Target, a PilZ domain-containing protein: MVWNGMDRRKFPRANYKCFVTIRRKDGIQTFTTQTENIGAGGICVILPERLDIFSNTDLIITLIDGGPPLKSAGSVVWTVKSSDPKKAKVNYYDTGIEFVDLTKQQAELIEKIVKDLIALENGK

Starting nanobody binder, numbered sequentially along the chain: QVQLQESGGGLVQAGGSLRLSCAASGSTDNIIRMDWDRQAPGKQRELVATISLDDEYKYADSVKGRFTISRDNAKNTVYLQMNSLKPEDTAVYYCNARTLEPGFPFPNYWGQGTQVTVSS

The two are predicted to dock like this:
Amino acid sequence: MVWNGMDRRKFPRANYKCFVTIRRKDGIQTFTTQTENIGAGGICVILPERLDIFSNTDLIITLIDGGPPLKSAGSVVWTVKSSDPKKAKVNYYDTGIEFVDLTKQQAELIEKIVKDLIALENGK
Amino acid sequence: QVQLQESGGGLVQAGGSLRLSCAASGSTDNIIRMDWDRQAPGKQRELVATISLDDEYKYADSVKGRFTISRDNAKNTVYLQMNSLKPEDTAVYYCNARTLEPGFPFPNYWGQGTQVTVSS
Repeated sequence: MVWNGMDRRKFPRANYKCFVTIRRKDGIQTFTTQTENIGAGGICVILPERLDIFSNTDLIITLIDGGPPLKSAGSVVWTVKSSDPKKAKVNYYDTGIEFVDLTKQQAELIEKIVKDLIALENGK
Repeated sequence: QVQLQESGGGLVQAGGSLRLSCAASGSTDNIIRMDWDRQAPGKQRELVATISLDDEYKYADSVKGRFTISRDNAKNTVYLQMNSLKPEDTAVYYCNARTLEPGFPFPNYWGQGTQVTVSS
């Protein structure tokens, strides 16, 4: 068995999407997109530019449509250039950002909302 | 779940070399990043080296040019080659894995650590 760490074709993606704004702390650049995955540990997104591992960010996430945003500091955990053939024309980076300094209350809220979204998705 | 086992620590004189190994077992297909951290007595644990999916490497400034992180996918193993060792490199070295799981990105898995002692 060959360790590959991650098969990008099997990269977990959620059907439920949350809007997120990502701001680099070392500049003025921002990205607004939807999460490919979210949990209490962080988010996965596809970005048009590469963020280096350990880059510091500010995150603003809309967990429930119309609900109040969740704000958290973030740190880039990993980044990898997309190998999706449909995206070969445009450079995209699959990017994982972990939450930094979440309160216990915020982490519990994310866990509850994600659990509810997974349950709703499975109930379809 | 991922289980990590470090090996390769020991006693070495300053200027010497060691190679640490971190063998991963369990659900290793989900690993997206592996780190080496170290903790000296009375100090906070600090990052030493990182390797990610895209072979992106990062090193602490104190080890750049002396340490090299690498992987052997066939053995599910990550290595830390430590050259030109100094007494200040004395610490317990820990392996860490980050995974990507649905609904809970980036759980941390830690090994038990391996002691490295560098005598002057």

All structures and binding effects here are computed predictions, not experimental findings.

Would the binder candidate F106->Y, edited in CDR3, be expected to bind more weakly than the starting design, or more strongly?

Prediction: Far more weakly. Binder F106 lies against target strand residues including C44, V77, W78 and E98, whereas the candidate has no reliable placement. The added hydroxyl may not fit in this particular arrangement. The starting design remains the running best.

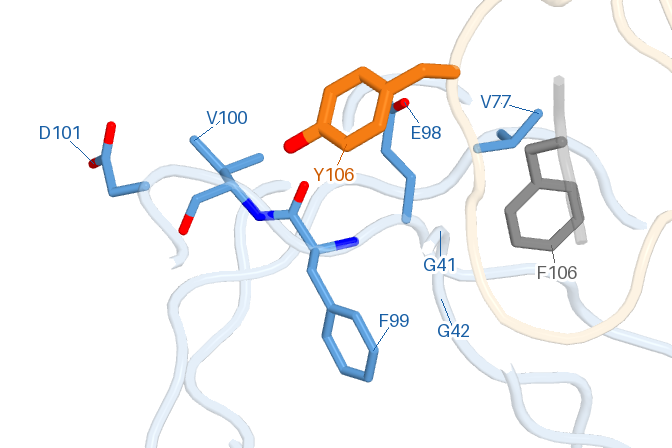
F106->Y laid onto the earlier pose near target V77 and E98, with the old side chain gray, the new one orange and target residues blue. Only one of the repeated predictions is pictured each time, with dashes for its possible hydrogen bonds; the text counts only contacts that most of the models share.

Does E56->Q, in CDR2, undermine the running best's predicted binding?

Prediction: No, it builds on it. Binder E56 forms a salt bridge with target R50 but sits near the negative target D52. Neutral glutamine instead hydrogen-bonds to the backbone of target T79, and contacts with target M1 appear elsewhere. Relief of charge repulsion plausibly outweighs the lost bridge. The edit is kept.

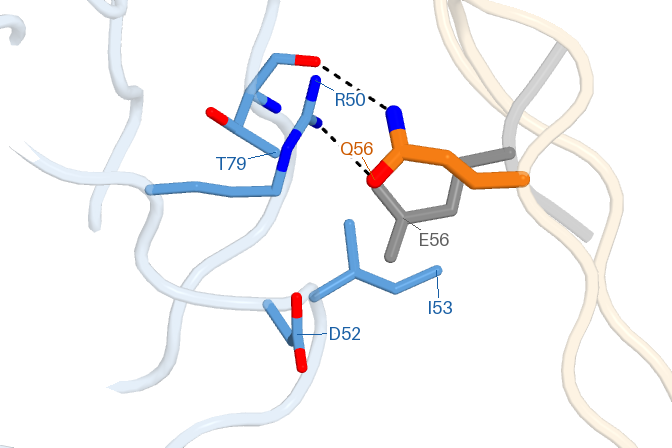
E56->Q beside target R50, D52, I53 and T79.

True or false: with G103->S and F106->I in CDR3, predicted binding is less tight than for the running best?

Prediction: True, by a wide margin, and both are dropped. Binder G103 grazes target N37 and G39 while binder F106 covers the strands, but the candidate finds no dependable pose. Losing glycine's flexibility or the aromatic ring could be responsible.

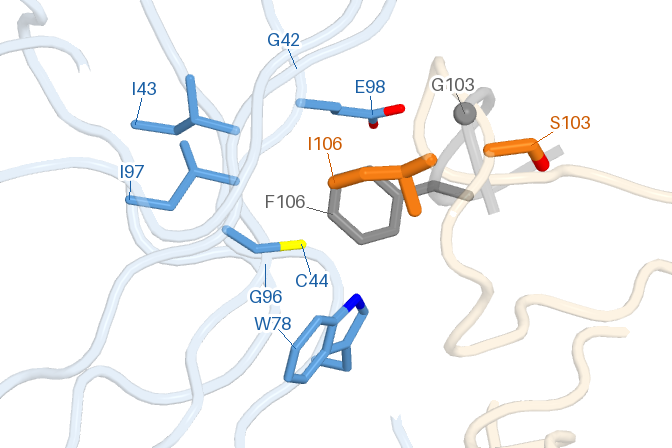
G103->S and F106->I with target C44, W78 and E98.

What is the expected binding outcome of T28->V, in CDR1, relative to the running best?

Prediction: Likely comparable. Threonine only brushes target M1, and valine brushes target M1 and W3, suggesting a peripheral position. The edit is not kept.

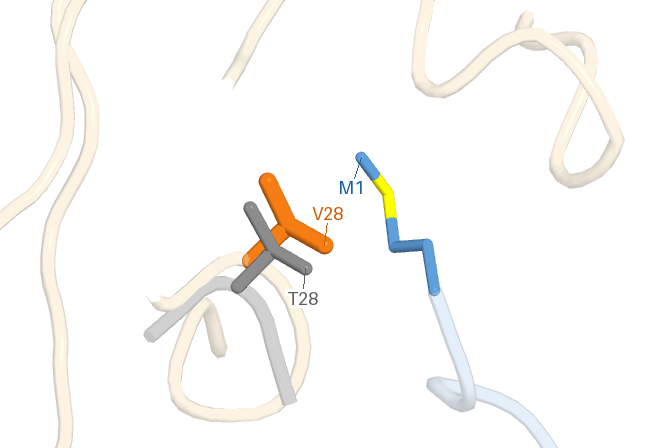
T28->V beside target M1.

Is P105->R, in CDR3, expected to increase affinity over the running best?

Prediction: Yes, an increase is expected, and the edit is kept. Proline rests on target G42, while arginine hardly reaches target G41. The pose shifts: packing on target M1 is lost, but binder I31 gains a backbone hydrogen bond with target M6, and binder D54 a salt bridge with target R9. The benefit probably comes from this repositioning.

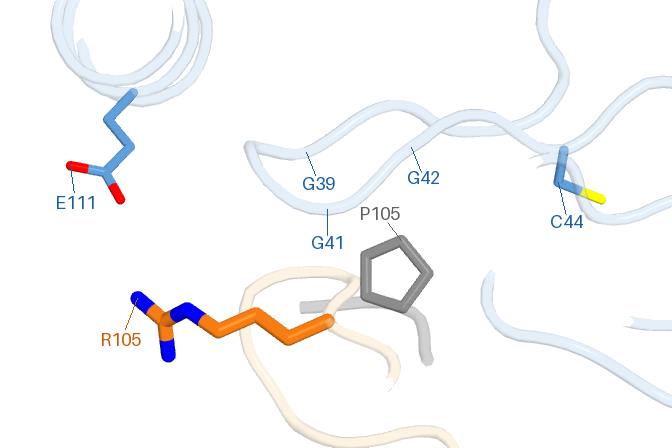
P105->R near target G39, G41 and G42.

Would R98->Y, in CDR3, make predicted binding weaker than the running best's, or stronger?

Prediction: Weaker, most likely. Binder R98 forms a salt bridge with target E98, whereas tyrosine only skims target V77 and E98. Losing the charge pair is the likely cost, and arginine stays.

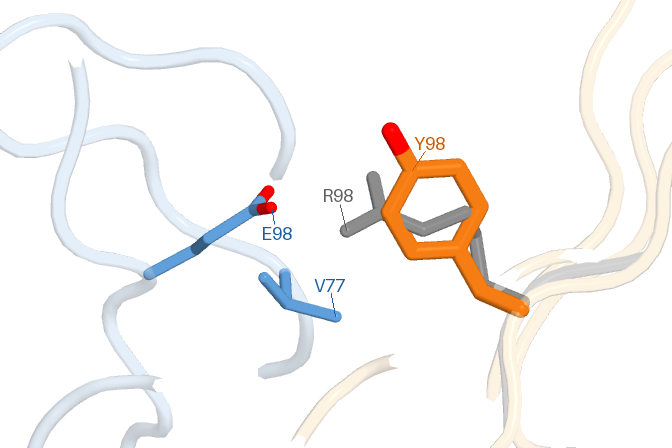
R98->Y beside target V77 and E98.

Does F104->H, in CDR3, undermine the running best's modelled binding?

Prediction: Yes, it does. Both rings lie against target N37, G42, I43 and C44, but histidine loses target I38, and the bridge from binder D54 to target R9 disappears. This patch seems to prefer the more hydrophobic phenylalanine, which stays.

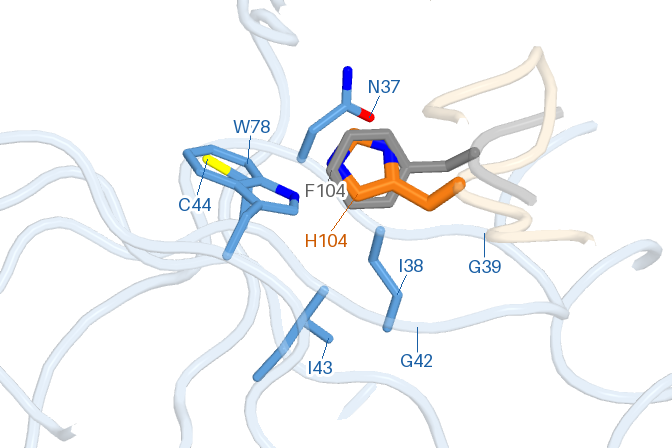
F104->H among target N37, I38, G42 and C44.

True or false: K58->L in CDR2 with L100->R in CDR3 gives looser predicted binding than the running best?

Prediction: True, and neither is kept. Binder position 58 holds on to target F54. Binder R100 trades leucine's contact with target P12 for packing on target F11 and hydrogen bonds to target G5 and N37. Elsewhere, binder D29 gains polar contacts while binder I31 and I51 lose contacts with target M6. Neither edit can be blamed alone.

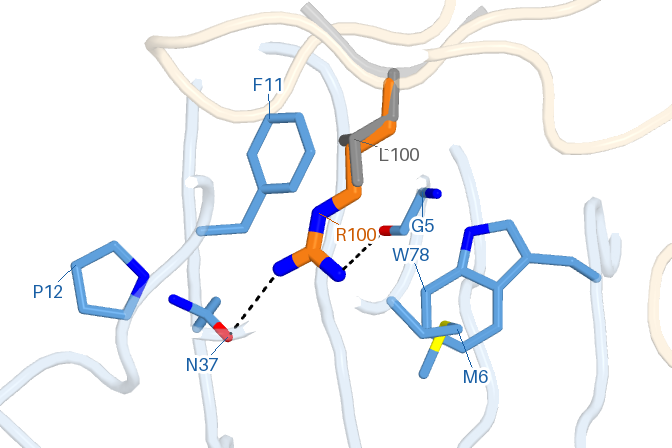
L100->R near target G5, F11, P12 and N37.

How are I32->V in CDR1 and F106->Y in CDR3 together expected to affect binding relative to the running best?

Prediction: Binding likely improves, and both are kept. Binder V32 still rests on target W78. Binder Y106 retains target V77 and E98, and adds packing and a hydrogen bond to target W78. The same tyrosine fares badly in the starting design, so the smaller valine or the earlier pose shift may make room for it.

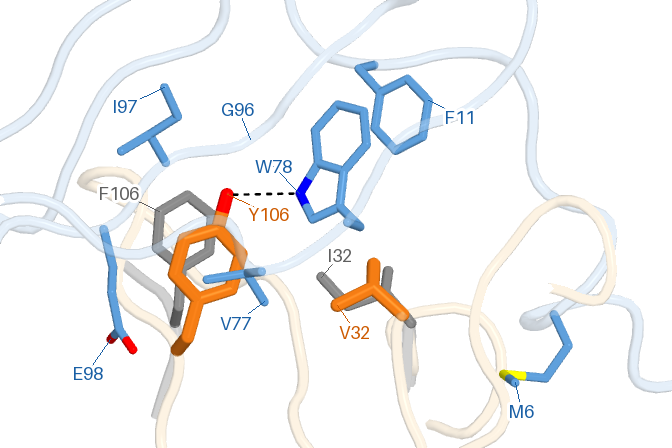
I32->V and F106->Y around target V77, W78 and E98.

Are V32->Y in CDR1 and T50->V in CDR2 expected to raise affinity above the running best's?

Prediction: No; a large decrease is expected, and both are discarded. Binder V32 sits on target W78 and binder T50 on target I53 and F54, but the candidate cannot be placed reliably. Tyrosine may crowd the site, though losing threonine's hydroxyl could also matter.

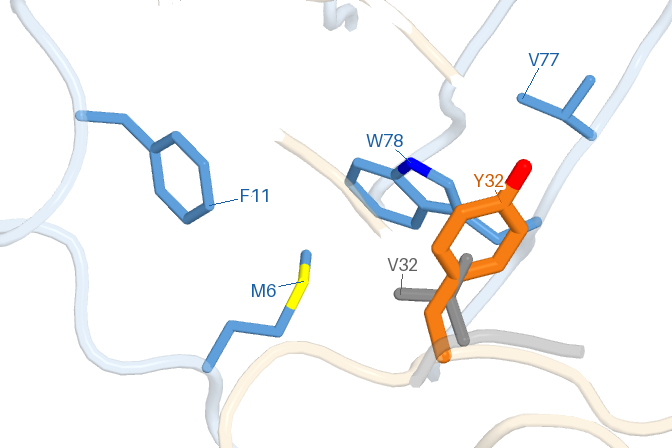
V32->Y near target M6, F11 and W78.

Would R98->K, in CDR3, weaken or strengthen predicted binding compared with the running best?

Prediction: Probably neither; the two are roughly equal. Lysine preserves the salt bridge with target E98 and leans on target V77, suggesting that positive charge is what counts here. The running best is unchanged.

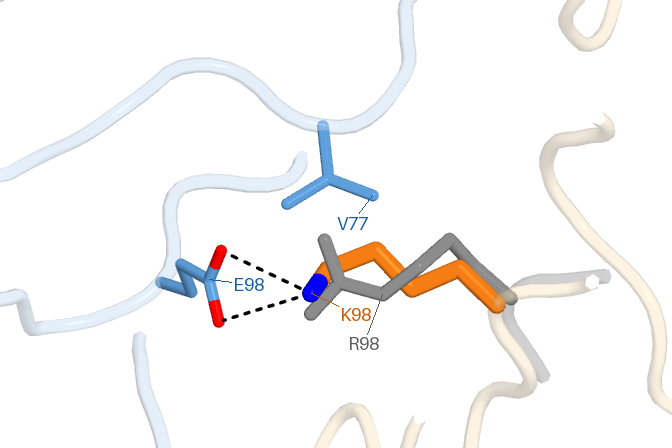
R98->K beside target V77 and E98.

Does Y106->W, in CDR3, undermine what the running best is predicted to do well?

Prediction: Yes, so tyrosine stays. Tryptophan touches more of the target but loses the hydrogen bond to target W78. Binder G103 and F104 also lose backbone hydrogen bonds with target A40, G41 and G42, suggesting that the larger ring displaces the loop.

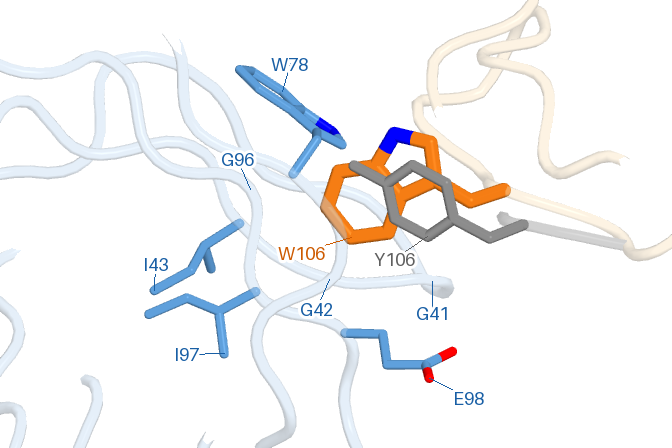
Y106->W among target G41, G42, W78 and E98.

True or false: the CDR1 candidate R33->Y is expected to bind less tightly than the running best?

Prediction: True, far less tightly, and it is dropped. Binder R33 lies against target F54, while the candidate has no trustworthy pose. A rigid aromatic ring may not fit where a flexible chain does.

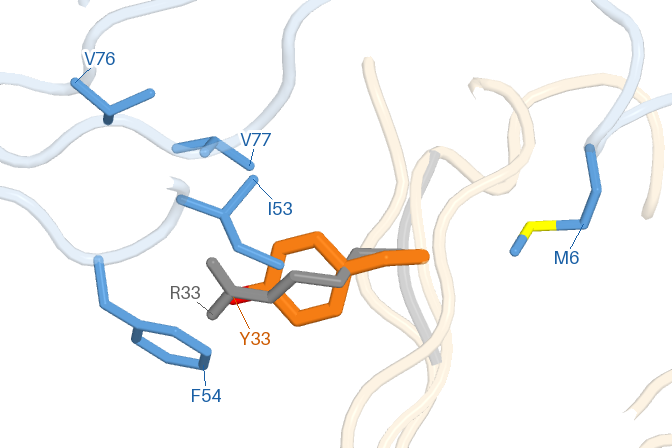
R33->Y laid onto the earlier pose near target I53, F54 and V77.

What binding outcome is expected for R33->L, in CDR1, relative to the running best?

Prediction: Likely comparable. Leucine keeps target F54 and adds target I53 and V77, while binder L47 and T50 lose some packing on that patch. Charge appears dispensable here, but the edit is not carried forward.

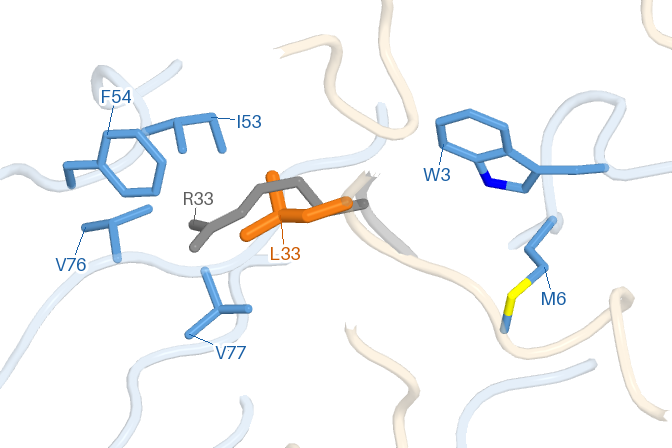
R33->L beside target I53, F54 and V77.

Are T28->L and D35->Y, both in CDR1, expected to increase affinity over the running best?

Prediction: No; a large drop is expected, and neither is kept. The old side chains only graze target W3 and F54, respectively. The candidate adopts a different pose, with binder Y35 against target K17 and E36 and binder L28 lacking a steady partner. Tyrosine may disrupt the original fit, but its effect is not isolated.

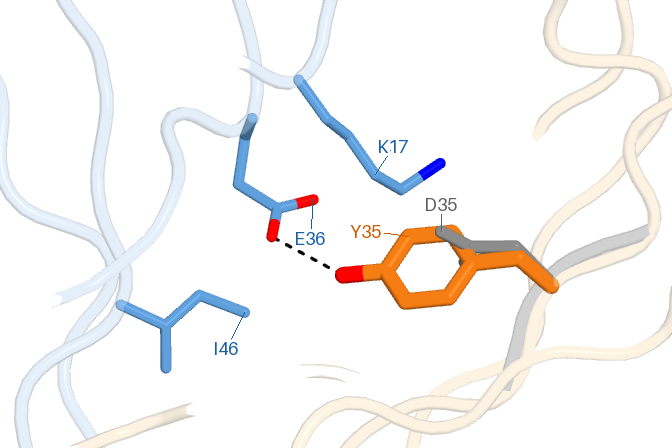
D35->Y near target K17 and E36, with the earlier binder laid onto the candidate's pose.

Would the CDR3 candidate R98->W be expected to bind more weakly than the running best, or more strongly?

Prediction: Much more weakly, so arginine stays. Tryptophan rests against target E98 without the salt bridge, probably leaving that charge poorly compensated beside a bulky ring.

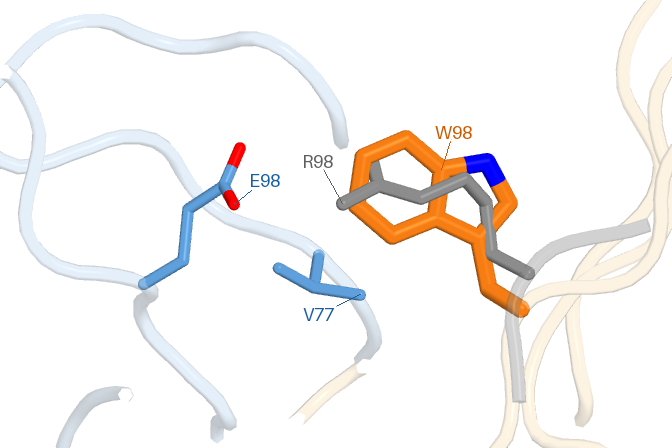
R98->W beside target V77 and E98.

Do L53->I in CDR2 and Y106->F in CDR3 undermine the running best's predicted binding?

Prediction: Yes, and both are dropped. Binder position 53 keeps target M6, F11 and V80 but loses target W78. Binder position 106 loses its packing and hydrogen bond with that same tryptophan, so either edit could contribute.

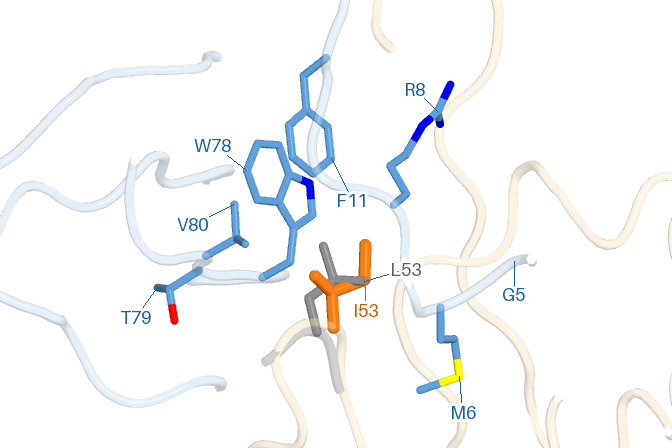
L53->I among target M6, F11, W78 and V80.

True or false: I31->L, in CDR1, loosens predicted binding relative to the running best?

Prediction: False; it is roughly equal. Isoleucine lies on target W3, whereas leucine only brushes target M6, so that packing seems dispensable. The edit is not kept.

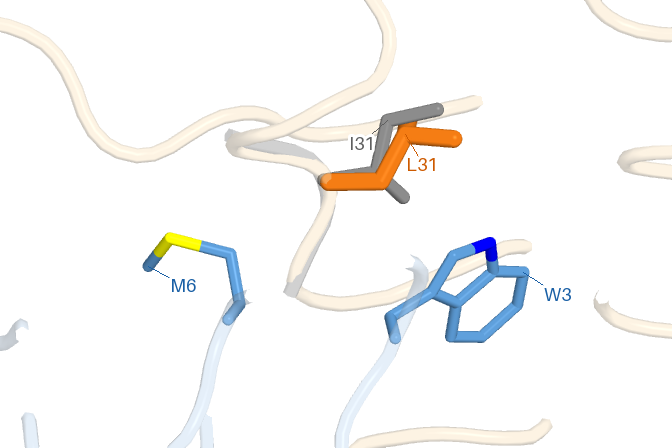
I31->L near target W3 and M6.

The overall best design carries E56->Q, P105->R, I32->V and F106->Y, and is predicted to bind far better than the start: QVQLQESGGGLVQAGGSLRLSCAASGSTDNIVRMDWDRQAPGKQRELVATISLDDQYKYADSVKGRFTISRDNAKNTVYLQMNSLKPEDTAVYYCNARTLEPGFRYPNYWGQGTQVTVSS

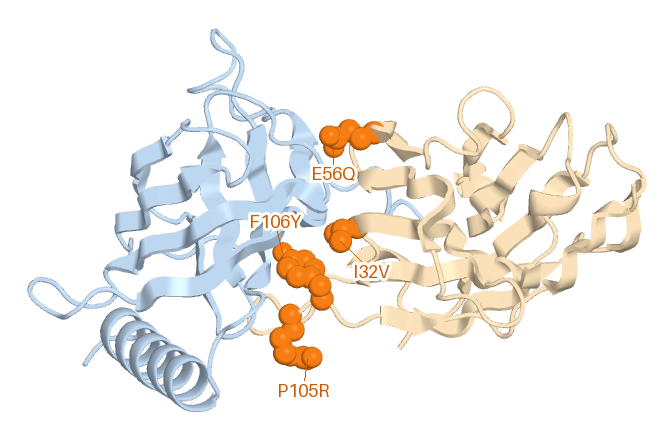
The final complex, with the target pale blue, the binder pale orange and side chains that differ from the start as orange spheres.

The predictions favor a binder that surrounds target W78 with a compact aliphatic residue at 32, leucine at 53 and an aromatic ring at 106. Tyrosine suits 106 alongside the other retained edits, but not alone in the starting design. In the binder's CDR3, they also favor arginine or lysine at 98 to pair with target E98, phenylalanine at 104, and a backbone able to hydrogen-bond along target A40 to G42. Neutral glutamine suits binder position 56 near target D52, while binder D54 pairs with target R9 and R50. Arginine or leucine serves at binder position 33 against target F54, and binder positions 28 and 31 tolerate conservative edits.

The predictions argue against aromatic rings at binder positions 33 and 98, histidine at 104 and tryptophan at 106. Tyrosine at 32 or 35 and isoleucine at 106 are also suspect, though each appears only in a paired edit.